Q: The target is a DUF1654 domain-containing protein from Pseudomonas.

Target sequence: MEAHSLDRQSAKTYAALTRRIHAAVHSRLAQAEHQVIIRREPHESQSDWDRLIEEIRDAEVVTITPRPDGSAHLAWYVENEL

Starting antibody Fv: VH: EVQLQQSGPELVKPGASVKMSCKASGYTFVFFRMHWVKQKPGQGLEWIGYIFPLTDSTKYNEKFKGKATLTSDKSSSTAYMELSSLTSEDSAVYYCARTGSEAYWGQGTLVTVSA VL: DIVMTQSPATLSVTPGDRVSLSCRASQSIGSNLHWYRQKSHESPRLLIKYASTRMSGIPSRFSGSGSGSDFTLSINSVEPEDVGVYYCQNTLNGAWTFGSGTKLEIK

Modelled complex:
């Protein structure tokens, strides 16, 4: 595969992954508990998943904890507005 | 590639409101605070506040409470700022910015308040 | 309510000069201090994060030092492309506070 074809394909699959994770973290339960367990789906690439995990680690306000089964626990705090 | 694309310039009358946008791409929008910064012509940078799209929580510089309202739309990865009760003191360039391991700034939205 | 004080307000120099820009916080901010440069009609560009970490693509002539409440940005040999306004930024507790800026000019 040509390098630019791989980059375009990775951008599409990464966007789909982030959209699914957006939905998971905005679920009613996740928002109420300020936490969620996320898992890679079988059709999602490990490289997209690893990129997402590194991006979340880079975020200042989200705590990410790897789990033995390969999933990840996300937790965050809600700051009060003055 | 991470990009923050801001809406175009606004010419508005005193007393009106204006709403501008900052569309994010190339990263996972909800996990990062989006900050907003004001810069009057020839002057320094002034922090307005942030929104955290994951929780929809906001934090404001006290100076801008009642002036600025920050919202986001996670389905379009877009942050918004609305400025109300405009006066000439609100004429400025307004930036959105996201930080992390790298800093990303939008190109700025010029707001001109003129009678 | 942290105030960031920058000095000098304007610095006129000759290429090759070594310069130091000062930034003082009204209370301790640890290392939550960052340096930006803004050129005319451009968005601010991050030069140094967390007081001393130089960003990728920033020339080695730029360095930052300090912690707590007193911080310095140094340019060890000014080049003409270094003109602009330099801002320090506090990010402690997620709120941002900018200094008033130091304008760097070439004589």
């Amino acid at each position: 595969m040509e390098a630019h074809s791989l980059d375009r394909q990775s951008a599409k699959t990464y966007a789909a992954l982030t959209r699914r994770i957006h939905a998971a973290v905005h679920s009613r339960l996740a928002q109420a508990e300020h936490q969620v367990i996320i898992r890679r789906e079988p059709h999602e690439s490990q490289s997209d998943w690893d990129r997402l995990i590194e991006e979340i680690r880079d975020a200042e306000v989200v705590t990410i904890t790897p789990r033995p089964d390969g999933s990840a626990h996300l937790a965050w705090y809600v700051e009060n507005e003055l | 590639e991470v990009q923050l694309q801001q809406s175009g310039p606004e010419l508005v009358k005193p007393g009106a409101s204006v709403k501008m946008s900052c569309k994010a791409s190339g990263y996972t929008f909800v996990f990062f605070r989006m900050h907003w910064v004001k810069q009057k012509p020839g002057q320094g940078l002034e922090w307005i506040g942030y929104i955290f799209p994951l929780t929809d929580s906001t934090k404001y510089n006290e100076k801008f409470k009642g002036k600025a309202t920050l919202t986001s739309d996670k389905s379009s990865s877009t942050a918004y700022m609305e400025l109300s009760s405009l006066t000439s003191e609100d004429s400025a360039v307004y930036y959105c910015a996201r930080t992390g391991s790298e800093a990303y700034w939008g190109q700025g939205t010029l707001v001109t308040v003129s009678a | 309510d942290i105030v960031m004080t920058q000095s000098p307000a304007t610095l006129s120099v000759t290429p090759g000069d070594r310069v130091s820009l000062s930034c003082r916080a009204s209370q301790s901010i640890g290392s939550n201090l960052h340096w930006y440069r803004q050129k005319s009609h451009e968005s601010p560009r991050l030069l140094i994060k967390y007081a001393s970490t130089r960003m990728s693509g920033i020339p080695s002539r730029f360095s930052g030092s300090g912690s707590g409440s007193d911080f310095t940005l140094s340019i060890n040999s000014v080049e003409p492309e270094d003109v602009g306004v330099y801002y320090c930024q506090n990010t402690l507790n997620g709120a941002w506070t900018f200094g008033s800026g130091t304008k760097l000019e070439i004589k």

A: All structures and changes in binding described here are predictions, not measurements.

Q: Numbering each chain sequentially, what does heavy T28Y in CDR-H1 do? The threonine hydrogen-bonds to target E55 through both backbone and side chain.

A: It underperforms the starting design in silico. The tyrosine lies against target T18, I21 and H22 and bonds to the H22 backbone, but the E55 bonds disappear, and heavy V30 loses H22. The added bulk probably cannot repay those losses.

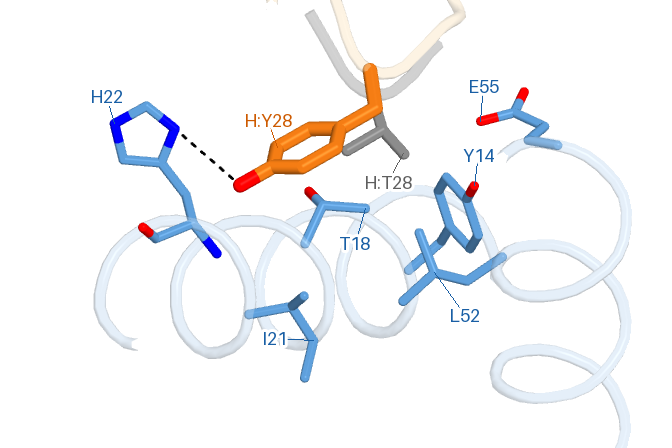
Heavy T28Y near target T18, I21, H22 and E55, with the old side chain gray, the new one orange and target residues blue. Dashes in these pictures mark polar contacts in a single prediction; the description keeps to bonds found in a majority of the models.

Q: What about heavy F31M/F52R? F31 nestles among target I21, V25, I56 and L74, while F52, in CDR-H2, touches target V61.

A: The calculation disfavors the pair and gives no reliable pose. Both changes remove rings from hydrophobic contacts, but either could be responsible.

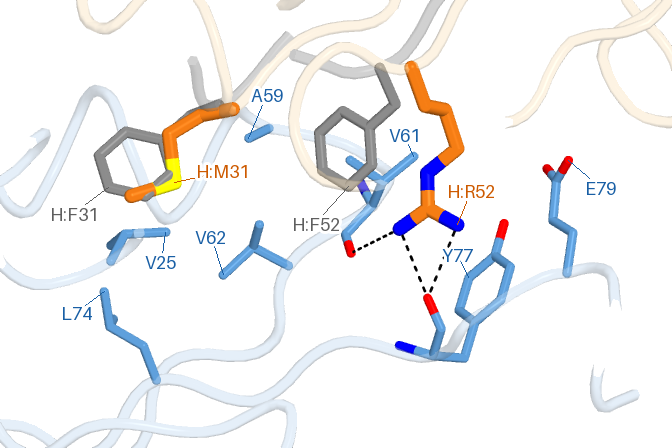
Heavy F31M/F52R with target V25, V61, V62 and L74.

Q: Heavy L54, in CDR-H2, rests on target V25 and W76, and its backbone hydrogen-bonds to target H26 and Q31. How does L54P fare?

A: It is predicted to be very damaging, and the antibody's placement becomes uncertain. Proline lacks a backbone NH and restricts loop shape, which may disrupt those bonds.

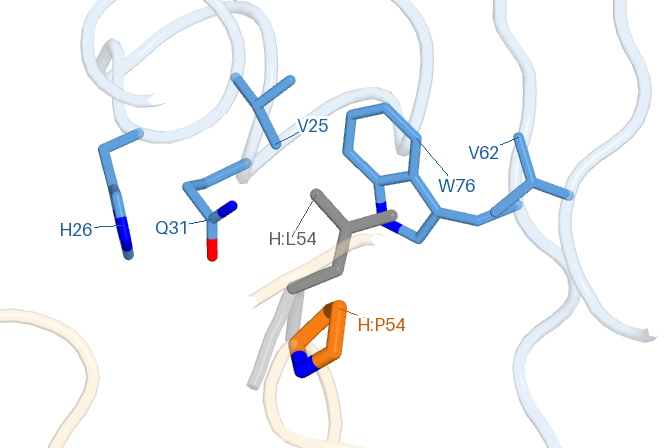
Heavy L54P with target V25, H26, Q31 and W76.

Q: And heavy T28S/F31R, changing both the threonine bonded to target E55 and the ring beside target I21 and I56?

A: This variant is far less likely to bind, by the model, and has no dependable pose. Burying arginine among hydrophobic residues is a plausible cost, though the serine may contribute.

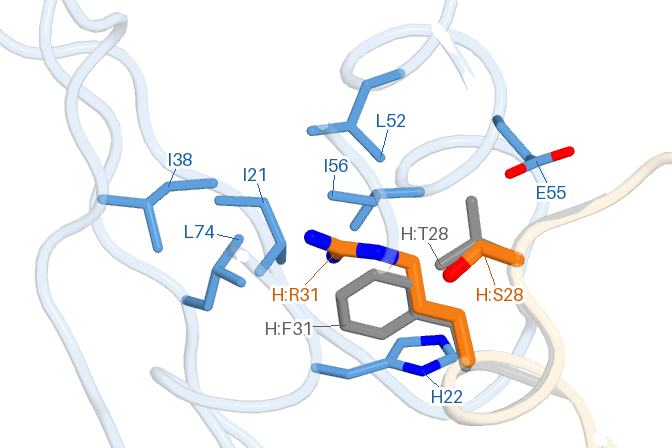
Heavy T28S/F31R, laid onto the baseline's pose, with target I21, E55, I56 and L74.

Q: Heavy G26 grazes target R51 and E55, and heavy G100, in CDR-H3, grazes target D58. What happens with G26S/G100K?

A: The pair is predicted to be harmless but no improvement, so the baseline stays. The serine finds no lasting partner, while the lysine lies against target D58 and E60. Heavy T28 gains packing on target E55 and heavy R33 loses target V61, so the effects may cancel.

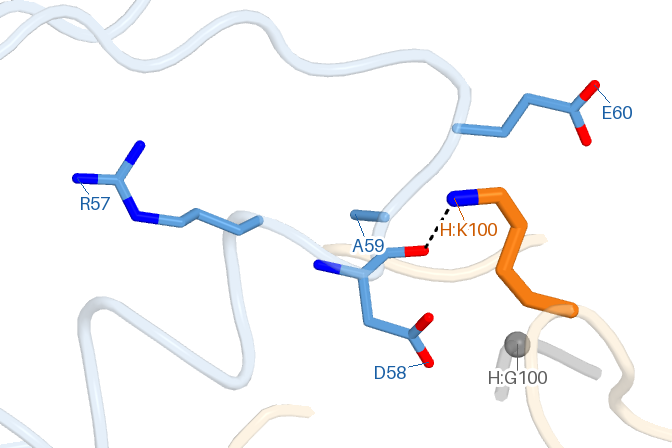
Heavy G100K with target R57, D58, A59 and E60.

Q: What of heavy F29M/L54G? F29 only brushes target H22, and L54 covers target V25 and W76.

A: The variant underperforms in silico. Methionine remains just as peripheral. Glycine keeps the backbone bond to target Q31 but loses the H26 bond and the leucine's packing. That is the likelier cost, even though heavy F52 now reaches target W76.

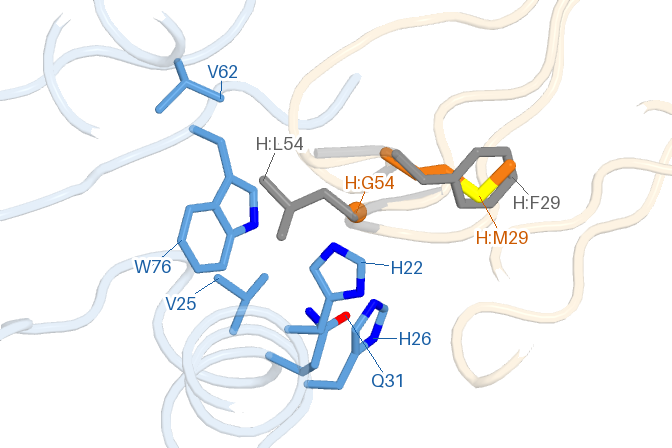
Heavy F29M/L54G with target H22, V25, H26, Q31 and W76.

Q: How about heavy L54Y/T58V? The leucine sits against target V25 and W76, and the threonine has no stable target contact.

A: The calculation strongly disfavors it and cannot settle on a pose. Tyrosine may be too large for the leucine's space, although T58V could also disturb the antibody itself.

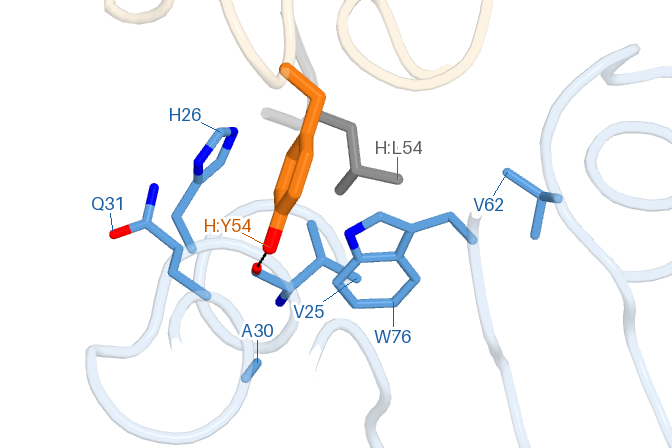
Heavy L54Y with target V25, H26, Q31 and W76.

Q: Heavy F32 lies across target E55, D58 and A59, and heavy Y50 hydrogen-bonds to target E79. What does F32N/Y50H do?

A: It is predicted to be harmful. Asparagine only skims target A59, and histidine makes no consistent contact. Both shorter side chains seem to fall short of the old partners, and their effects cannot be separated.

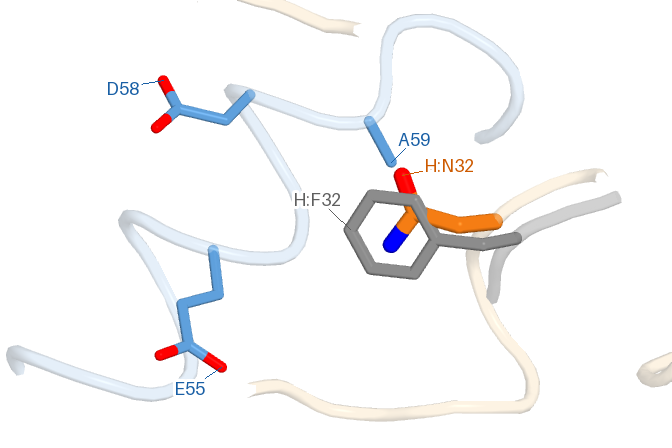
Heavy F32N with target E55, D58 and A59.

Q: What about heavy F52E, replacing the ring that touches target V61?

A: It is predicted to be tolerated, leaving the baseline unchanged. Glutamate still touches V61, although heavy V30 loses target H26 and heavy L54 loses its bond to target Q31. This contact apparently does not require a ring.

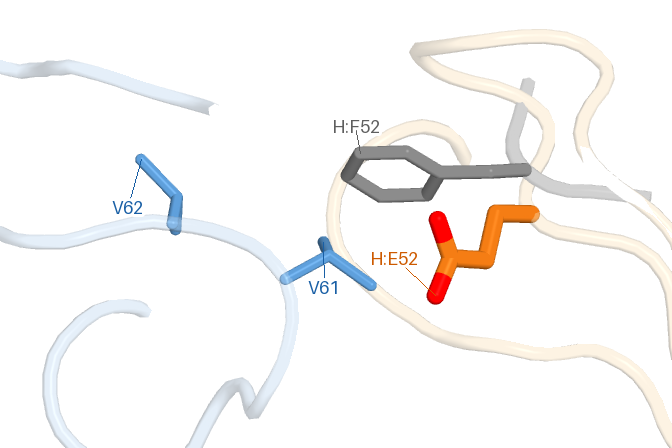
Heavy F52E with target V61 and V62.

Q: And heavy F32M/R33Y? F32 covers target E55, D58 and A59, while R33 touches target V61 and forms a salt bridge with target E79.

A: Binding is much less likely, by the model, and no trustworthy pose emerges. Losing the ring's broad contact, the charge pair or both could explain it.

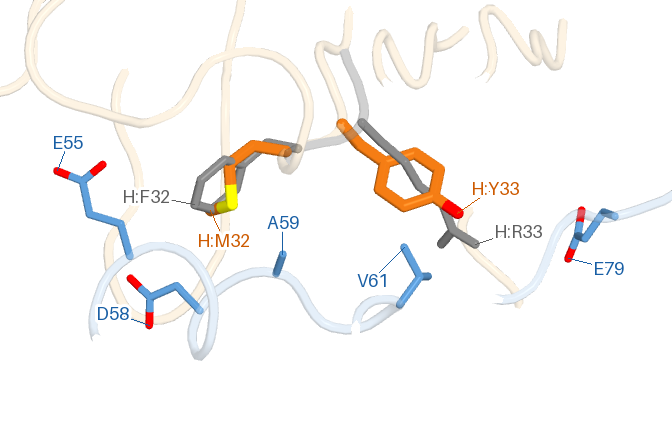
Heavy F32M/R33Y with target E55, D58, A59, V61 and E79.

Q: Heavy V30 contacts target H22 and H26, and heavy S101, in CDR-H3, touches and hydrogen-bonds to target D58. How does V30Y/S101K fare?

A: It outperforms the baseline in silico and replaces it. The tyrosine spreads over target H22, V25 and H26 and bonds to the H22 backbone. The lysine lies against target D58, with a bond between their backbones. Heavy K59 gains a salt bridge to target E79, while heavy F31 loses target V25 and L74. Wider helix coverage and a positive charge near an acidic patch could both help, but neither change is isolated.

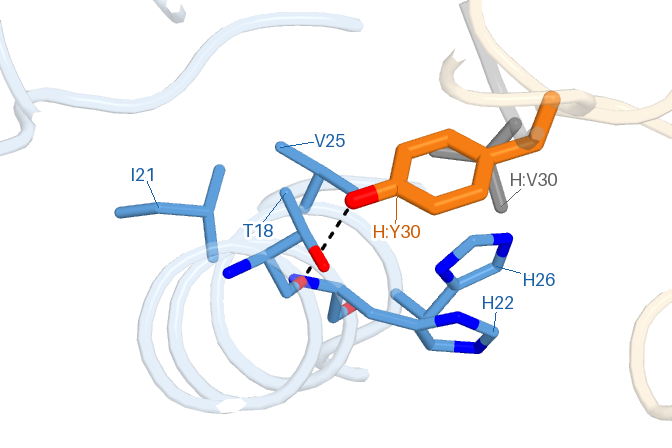
Heavy V30Y with target H22, V25 and H26.

Q: What does heavy Y30E do to that tyrosine's contact with target H22, V25 and H26?

A: It is predicted to be severely harmful. Glutamate touches and hydrogen-bonds to H22 but leaves V25 and H26. Heavy F31 picks up target V62, and heavy K59 loses its packing on target E79. A hydrogen bond seems a poor substitute for covering this helix face, especially if a charge becomes partly buried.

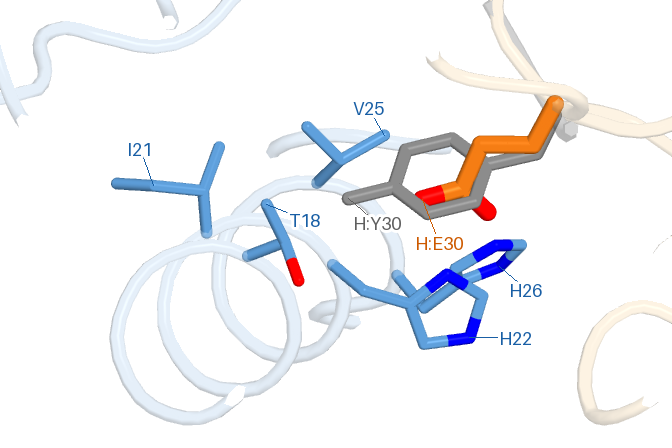
Heavy Y30E with target H22, V25 and H26.

Q: What about heavy F32Y, adding a hydroxyl to the ring over target E55, D58 and A59?

A: The calculation favors it, and it joins the baseline. The ring keeps all its partners and adds a hydrogen bond to D58, a likely source of the gain. Its neighbors also shift: heavy T28 and Y30 reach target T18, while Y30 gives up target V25, H26 and its bond to the H22 backbone.

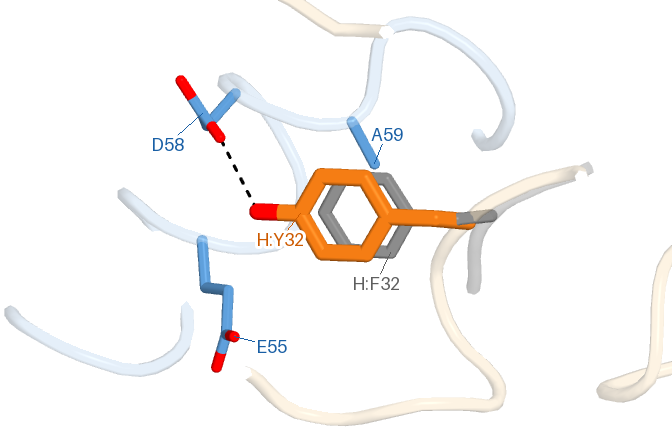
Heavy F32Y with target E55, D58 and A59.

Q: Heavy T28 now touches target T18 as well as bonding to E55, and heavy D56, in CDR-H2, grazes target H26. What happens with T28S/D56I?

A: The pair underperforms in silico. Isoleucine settles against target H26, but serine keeps only the backbone bond to target E55, and heavy Y30 loses its bonds to target T18 and R19. Those losses may outweigh the new packing.

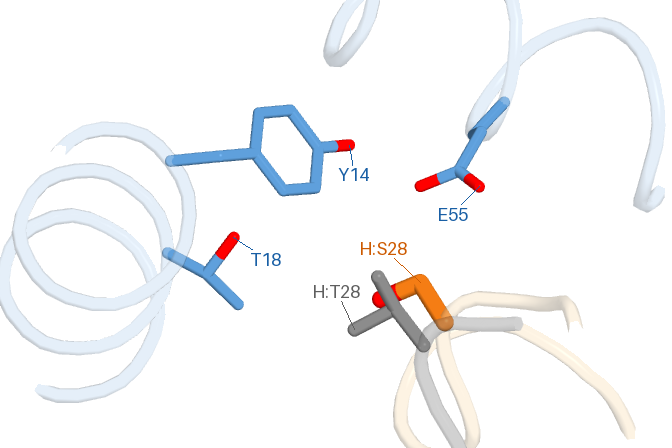
Heavy T28S with target Y14, T18 and E55.

Q: And heavy L54E? In this baseline, the leucine touches target V25 and its backbone bonds to target H26.

A: It is predicted to be highly damaging. Glutamate keeps both contacts and even bonds to target H22, while heavy T55 loses target W76 and heavy Y30 loses its bond to the target R19 backbone. The contacts hardly explain so large a drop. Stripping water from a charge beside V25 may be the cost.

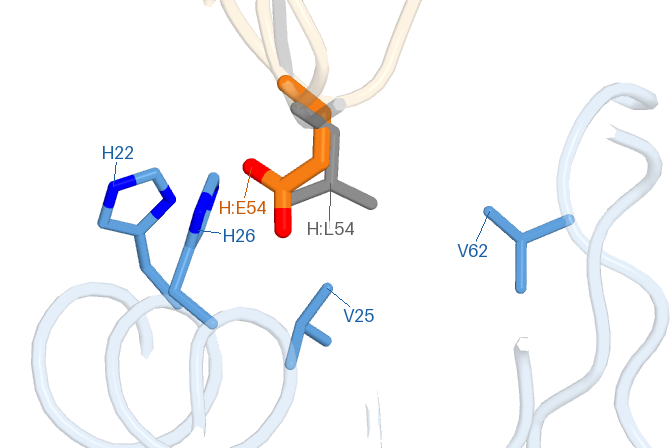
Heavy L54E with target H22, V25, H26 and V62.

Q: How does heavy T28N/F31V fare? T28 contacts target T18 and E55, and F31 now lies against target L52, E55 and I56.

A: It is predicted to be advantageous and becomes the baseline. Asparagine keeps the backbone bond to target E55, bonds to target Y14 and T18, and rests on Y14. Valine retains target E55 and I56. Heavy D56 gains packing on target H26, while heavy Y30 loses its bonds to target T18 and R19. A polar residue bridging two helices may work well beside a compact hydrophobic one, but the credit belongs to the pair.

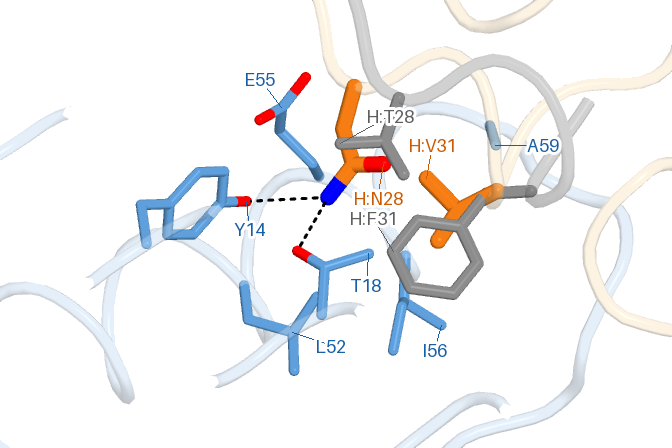
Heavy T28N/F31V with target Y14, T18, L52, E55 and I56.

Q: What about heavy Y32L/L54N? Y32 bonds to target D58 and covers D58 and A59. L54 touches target H22 and V25, with its backbone bonded to H26.

A: The calculation heavily disfavors this variant and leaves its pose unresolved. It removes a hydrogen-bonding ring and makes a hydrophobic contact polar, and either might be costly.

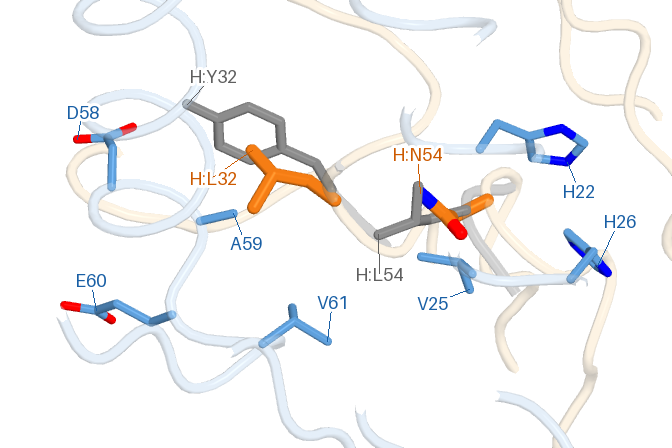
Heavy Y32L/L54N, laid onto the baseline's pose, with target H22, V25, H26, D58 and A59.

Q: And heavy Y32R/G100D? The tyrosine holds target D58 and A59, while the glycine only skims target D58, A59 and E60.

A: It is predicted to be about neutral, so the baseline stands. Arginine just brushes target E55, aspartate has no lasting contact, and the pose shifts. Heavy R33 and F52 gain target A59, and heavy Y50 gains V61. Heavy N28 and K101 lose their backbone bonds to target E55 and D58, and heavy L54 leaves V25. The new arrangement apparently compensates, so this says little about arginine in the earlier pose.

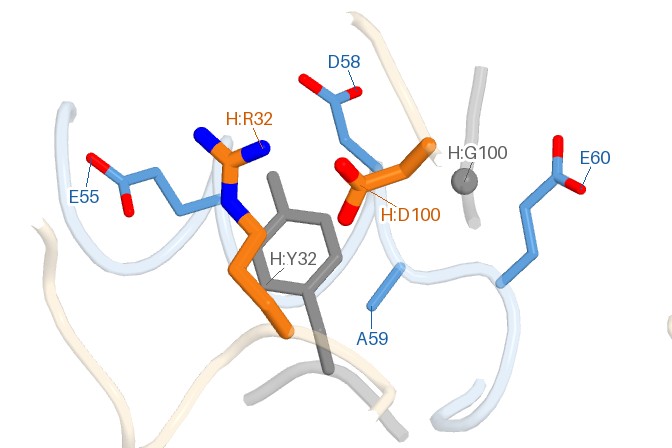
Heavy Y32R/G100D with target E55, D58, A59 and E60.

Q: Which design is best overall?

A: The one carrying heavy T28N/V30Y/F31V/F32Y/S101K, which has a confidently modelled interface and is predicted to bind far better than the start.

Its sequence: VH: EVQLQQSGPELVKPGASVKMSCKASGYNFYVYRMHWVKQKPGQGLEWIGYIFPLTDSTKYNEKFKGKATLTSDKSSSTAYMELSSLTSEDSAVYYCARTGKEAYWGQGTLVTVSA VL: DIVMTQSPATLSVTPGDRVSLSCRASQSIGSNLHWYRQKSHESPRLLIKYASTRMSGIPSRFSGSGSGSDFTLSINSVEPEDVGVYYCQNTLNGAWTFGSGTKLEIK

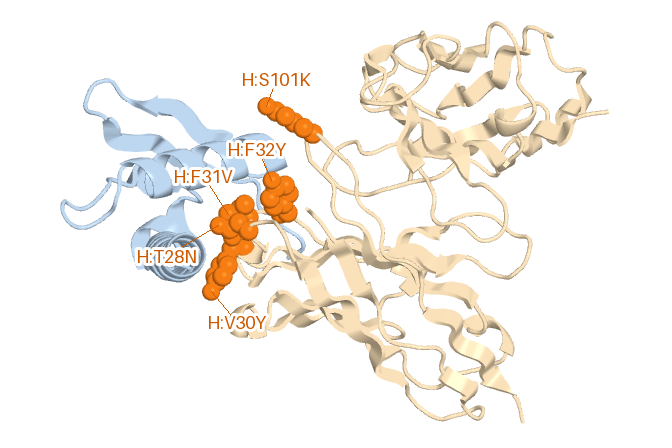
The whole final complex, with the target pale blue, the antibody pale orange and side chains that differ from the start as orange spheres.

Q: What does this target want from a binder?

A: The predictions favor a heavy CDR-H1 fitted against the target's helices. That means a modest polar side chain at heavy 28 for target Y14 and T18, tyrosine at 30 over T18 and H22, a hydrophobic residue at 31 against I56, and tyrosine at 32 to cover and bond to D58. In CDR-H2, they favor leucine at heavy 54 against target H22 and V25, with its backbone bonded to H26. Every variant replacing it fares worse.

Around that core, the preferred design meets target acids with lysines: heavy K101 beside D58, heavy K59 with E79, and light K49 with E60, which also bonds to light Y50. Heavy 26, 52 and 100 appear more permissive.

The predictions argue against glutamate at heavy 30 or 54, proline at 54 and tyrosine at 28. Less certainly, because the changes come in pairs, they also discourage serine at heavy 28, arginine at 31, and asparagine, methionine or leucine at 32.